The binding site on this transposase poses a mixed chemical problem: arginine, lysine and glutamate side chains lie beside small polar residues and exposed hydrophobic groups, so a binder must accommodate charge, hydrogen bonding and shape together. All structures and binding outcomes described here come from computation, not from measurement.

Target sequence: MWSEPYLETCCRSALHRLMLSGAAGRPPGMKDQPCLERLERMGLASQDTNGRYHPTPQGAARHESEILSPS

Starting binder, a 94-residue minibinder: PSEEEKEVFRLGIKMLEKFLKVIDSLSDDPEDISDALVDHVSELERMVSREFFKLVQRPLMMLILRILDEKLTKKKVIKEVNKLIELFKSKIAQ

In silico complex, binder last:
Amino acid sequence: MWSEPYLETCCRSALHRLMLSGAAGRPPGMKDQPCLERLERMGLASQDTNGRYHPTPQGAARHESEILSPS
Amino acid sequence: PSEEEKEVFRLGIKMLEKFLKVIDSLSDDPEDISDALVDHVSELERMVSREFFKLVQRPLMMLILRILDEKLTKKKVIKEVNKLIELFKSKIAQ
């Protein structure tokens, strides 16, 4: 059984902004870059060849279940 | 609530009051306002255990998201922060 790492506040915010960025993705070099890098290490984000970040399917799922969930 | 739980709410109130002191100096950009709140909340998050932080995490996170989603003005953010301060005070009083 694997464990899911805890998402700290900055990573939750970064993941939400990542979901808001749409198909264009989130640019590198912004204040949340370290959190985007952490999300990538967790498999929740990926960086394209232009350096922009996109959510993975796992990132989108965690956003829905842990960040958007009202419970 | 235990004294440890009450202390988390007290620390949350102090954090929010500190944020209110600086909000007027921020730009009107929702990302800048949201970034500043994230910084303050992250400081609180590092001060308390994960289990206790969860008592305040959801209402704080929801405000952070609303600032971005609804592009809240500084005035509206200030009103919402004051509502959270009152919520946390009510949790202490229970």

The binder engages through its second and third helices. On helix 2, E31, D35 and D39 pair with target R17, R26 and K31, while V38, V41 and E45 meet the target stretch from Y6 to C10. Helix 3 lays M61, L65 and L68 along target R12 to R17, and its R58 reaches the target's C-terminal tail. Every substitution is in the binder, and each candidate is built on and compared with the incumbent, the best design so far.

With R50K+M61F, predicted binding is much weaker. K50 rests on target Y6 as the arginine does, and F61 keeps the methionine's contacts with target R12 and S13 while adding I67. The contacts do not explain the loss, though a rigid ring may fit less comfortably than flexible methionine.

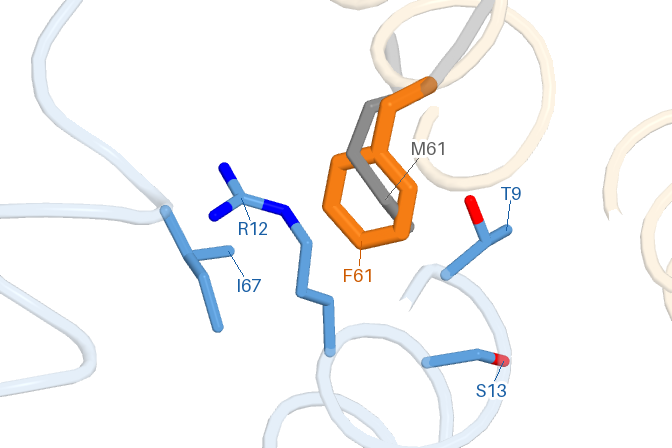
M61F near target T9, R12, S13 and I67, with the old side chain gray, the new one orange and target residues blue. Only one of the repeated predictions is pictured each time, with dashes for its possible hydrogen bonds; the description keeps to bonds found in a majority of the models.

E31V+V38Y is expected to be a much weaker binder, and no reliable complex is obtained. Valine cannot reproduce the salt bridges from E31 to target R17 and R26, and tyrosine puts a large ring where V38 sits against target C10. Either lost charge or crowding could be responsible.

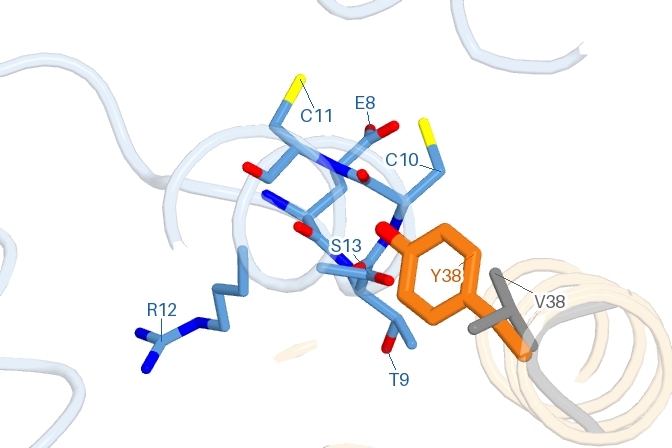
V38Y overlaid on the incumbent's pose, beside target E8 to S13.

S34D+L60F is a better predicted binder and becomes the incumbent. On helix 2, S34 hydrogen-bonds to target R17, whereas D34 forms a salt bridge with it and a hydrogen bond to target S13. Binder E31 gives up its backbone hydrogen bond to R17, and M61 its contact with S13. Another carboxylate beside the arginine is a plausible source of the gain, although F60, which like the leucine makes no lasting target contact, could contribute indirectly.

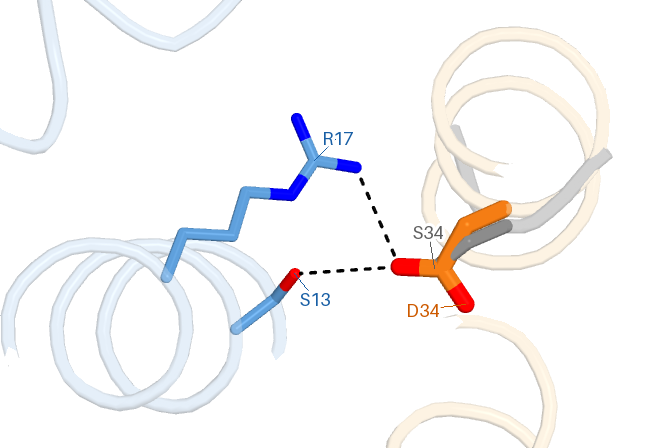
S34D with target S13 and R17.

Predicted binding is reduced by E31P+R58V. Proline removes the salt bridges to target R17 and R26. V58 still touches target P70 but cannot supply the hydrogen bonds that R58 donates to the backbone of target I67 and S69. Binder D34 also loses its bond to target S13. Both substitutions remove polar anchors, and their costs cannot be separated.

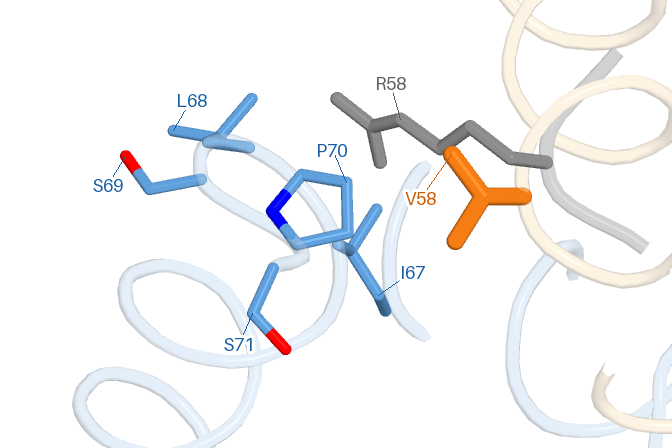
R58V beside target I67 to S71.

V38F+F53W gives a far poorer predicted binder, with no dependable docking arrangement. In the incumbent, V38 lies against target C10, and F53 on helix 3 only grazes target Y6 and T9. This second aromatic at position 38 suggests limited room there, but the larger tryptophan may also interfere.

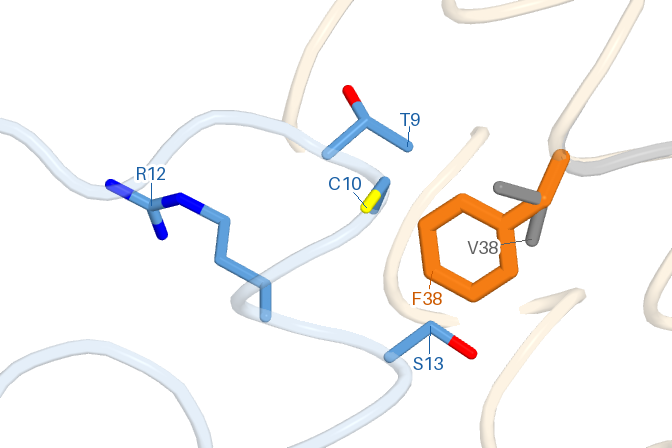
V38F overlaid on the incumbent's pose, near target T9, C10, R12 and S13.

For E31A+D39N, predicted binding is greatly reduced. A31 makes a backbone hydrogen bond to target R17 in place of the salt bridges to R17 and R26. N39, similar to aspartate in shape but neutral, lets go of target K31. The result suggests that charge itself matters along this side of helix 2.

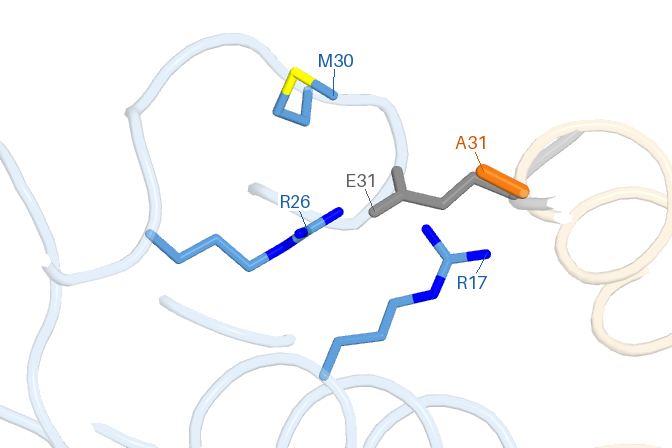
E31A with target R17, R26 and M30.

E45Q+R58I is expected to bind far more weakly, and its placement on the target is uncertain. Binder E45 normally hydrogen-bonds to target Y6 and to both the side chain and backbone of T9. Glutamine exchanges one accepting oxygen for a donor group, which may upset that network, while isoleucine cannot make the bonds from R58 to the target's tail.

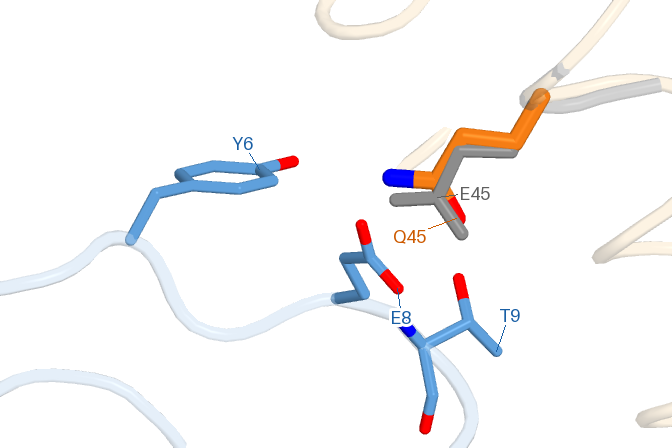
E45Q overlaid on the incumbent's pose, with target Y6, E8 and T9.

D35E+M61Q is a poorer predicted binder. The longer E35 still lies against target K31 but loses the salt bridge to target R17, as does binder E31. Q61 replaces methionine's packing on target R12 with a hydrogen bond. That bond and some added packing elsewhere apparently do not compensate, which suggests that an acid's reach matters as well as its charge.

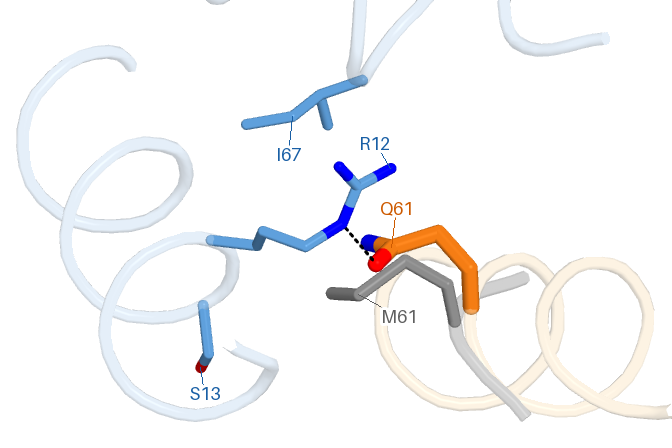
M61Q near target R12, S13 and I67.

Predicted binding is much weaker with E31D+M61P, for which no convincing complex emerges. Aspartate retains the charge of E31 but may fall short of target R17 and R26. Proline removes the side chain that lies on target R12 and is likely to distort helix 3, so the shorter acid cannot be judged alone.

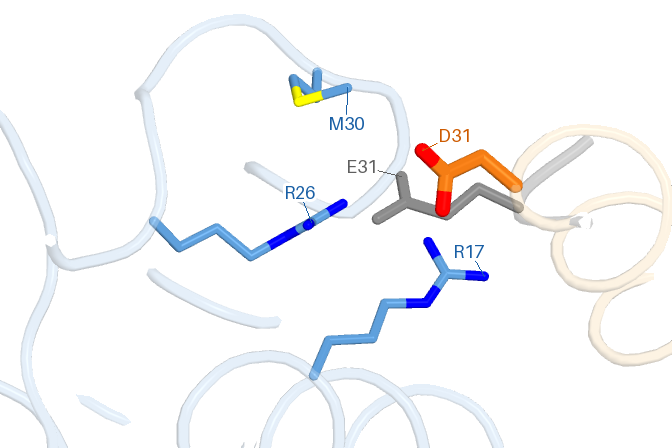
E31D overlaid on the incumbent's pose, with target R17, R26 and M30.

R50Y+R58L is expected to be a weaker binder. Y50 preserves the contact with target Y6, and L58 the contact with target P70, but the hydrogen bonds to the backbone of target I67 and S69 disappear. As with valine, hydrophobic contact seems an inadequate replacement for arginine's donors.

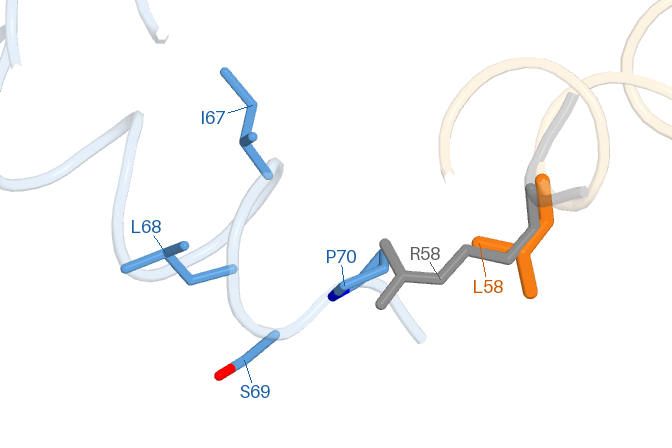
R58L beside target I67 to P70.

With P1M+S42N, predicted binding is improved, and this candidate is the new incumbent. Neither residue at position 1 holds a contact with the target. On helix 2, S42 only brushes target T9 and C10, whereas the longer N42 packs against C10 and hydrogen-bonds to its backbone. Binder R46 gains a salt bridge to target E8 and binder L68 reaches target H16, while E31 trades its salt bridge with target R17 for packing. The amide's added reach is the likelier explanation, though it is not tested alone.

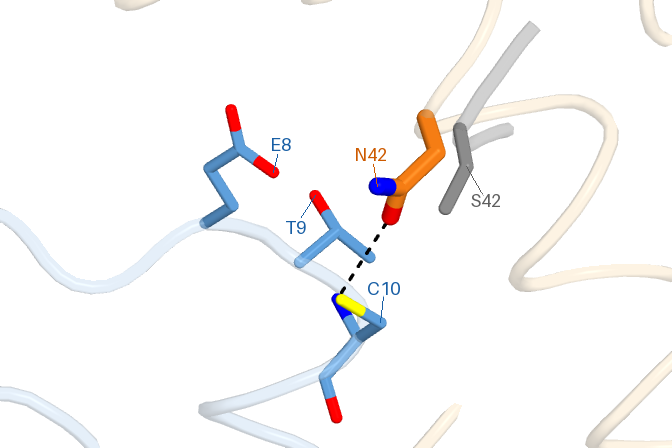
S42N with target E8, T9 and C10.

V38A+R46L is a much poorer predicted binder. Alanine scarcely reaches target T9 and C10, against which valine fits, and leucine forfeits the salt bridge to target E8. Neighboring contacts rearrange: binder D32 takes over target K31 from D35 and D39, N42 gains hydrogen bonds, and D34 loses its bond to target S13. Together with the aromatic variants, this suggests that position 38 needs an intermediate size.

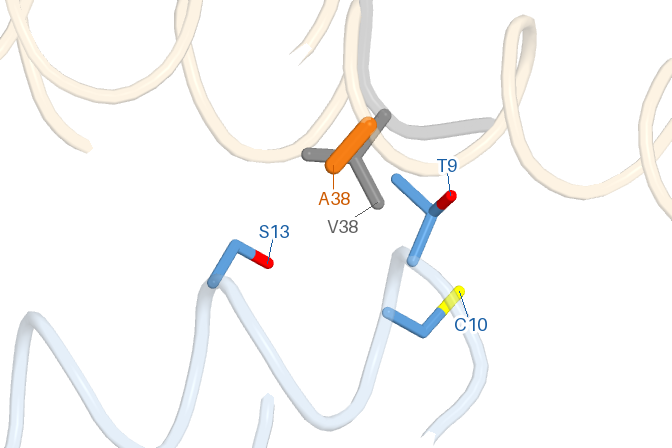
V38A near target T9, C10 and S13.

Predicted binding is stronger for L37F+S90K, which replaces the incumbent. Position 37 on helix 2 and position 90 on helix 4 make no persistent target contact before or after substitution. Elsewhere, binder E31 recovers its salt bridge to target R17, and binder I64 settles against target S13. Any benefit is presumably indirect, perhaps through the packing of the binder's helices, and cannot be assigned to either substitution.

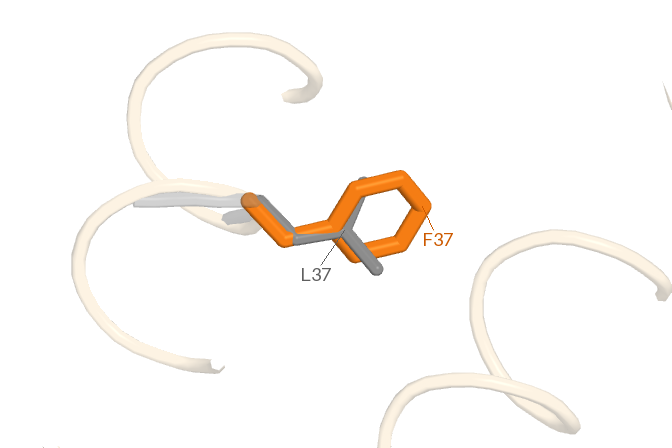
L37F, with no target residue near enough to be drawn.

D35Q+E45A is expected to be a far weaker binder and yields no trustworthy pose. Glutamine removes the charge that D35 presents to target R17, and alanine removes the carboxylate that bonds to target Y6 and T9. Separate polar anchors on helix 2 are thus lost together.

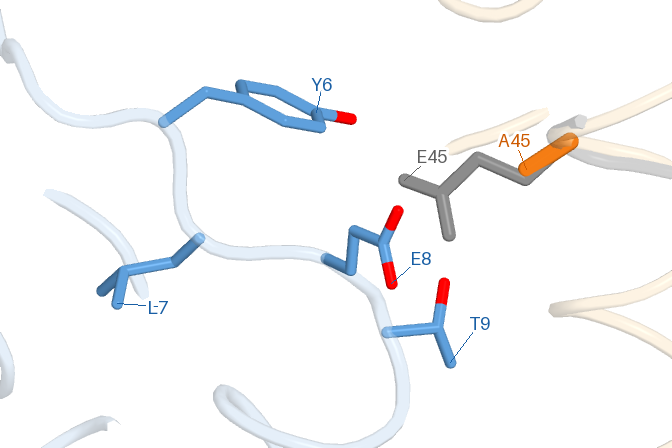
E45A overlaid on the incumbent's pose, beside target Y6 to T9.

R58W+L68Q sharply reduces predicted binding, leaving the complex poorly defined. Tryptophan lacks arginine's flexible reach and multiple donors for the target's tail. Glutamine puts a polar amide where binder L68, on helix 3, lies against target H16 and R17, probably weakening that packing.

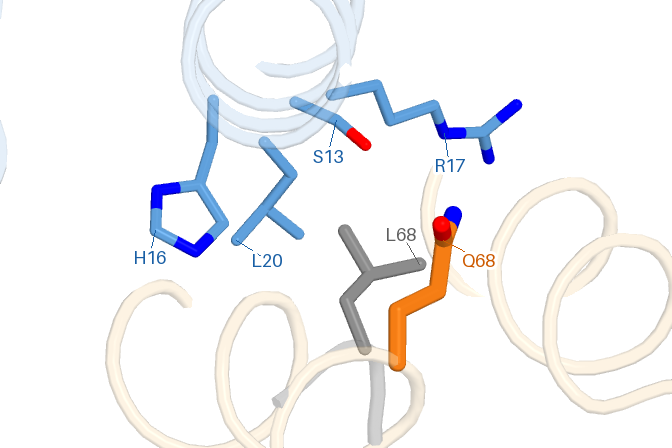
L68Q overlaid on the incumbent's pose, near target S13, H16, R17 and L20.

For E45K+L68F, predicted binding is much weaker, again without a reliable pose. Lysine reverses the charge at position 45 and cannot accept hydrogen bonds from target Y6 and T9. Phenylalanine remains hydrophobic but may be too bulky beside target H16 and R17, although the lysine alone could account for the result.

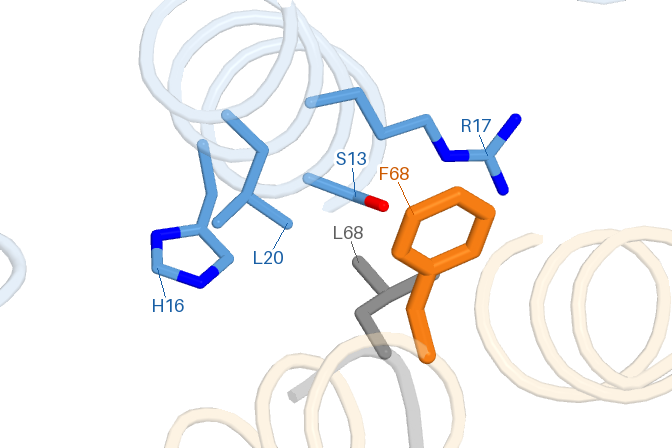
L68F overlaid on the incumbent's pose, near target S13, H16, R17 and L20.

The best design overall carries P1M+S34D+L37F+S42N+L60F+S90K. Its interface is modelled with confidence, and its predicted binding is much stronger than that of the starting binder.

Final sequence: MSEEEKEVFRLGIKMLEKFLKVIDSLSDDPEDIDDAFVDHVNELERMVSREFFKLVQRPFMMLILRILDEKLTKKKVIKEVNKLIELFKKKIAQ

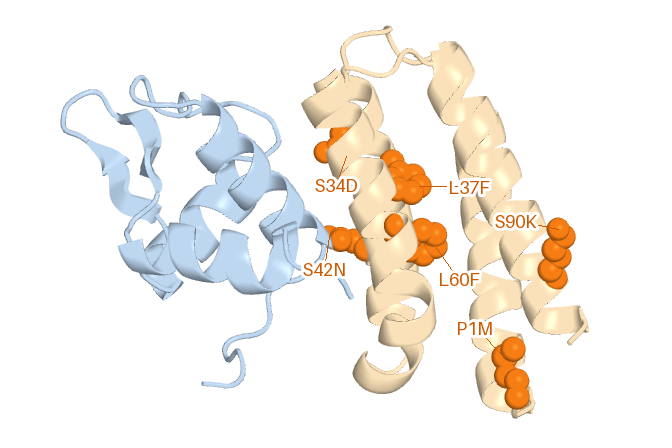
The final complex, with the target pale blue, the binder pale orange and side chains that differ from the start as orange spheres.

The predictions favor an acidic face on helix 2: binder E31, D34 and D35 around target R17, with E31 also reaching target R26 and D39 pairing with target K31. Further along, they favor a compact valine at 38 against target T9 and C10, an asparagine at 42 for the C10 backbone, a glutamate at 45 for target Y6 and T9, and an arginine at 46 for target E8. On helix 3, they favor arginine at 58 to bond with the tail's backbone, and aliphatic side chains such as M61 and L68 along target R12, H16 and R17.

They disfavor neutralizing the acids or altering their length, aromatics or alanine at 38, hydrophobic replacements for R58, and rings or polar amides at 61 and 68. Because every candidate combines two substitutions, these preferences are inferences, best supported where several different replacements agree, as at binder positions 31, 38, 45, 58 and 61.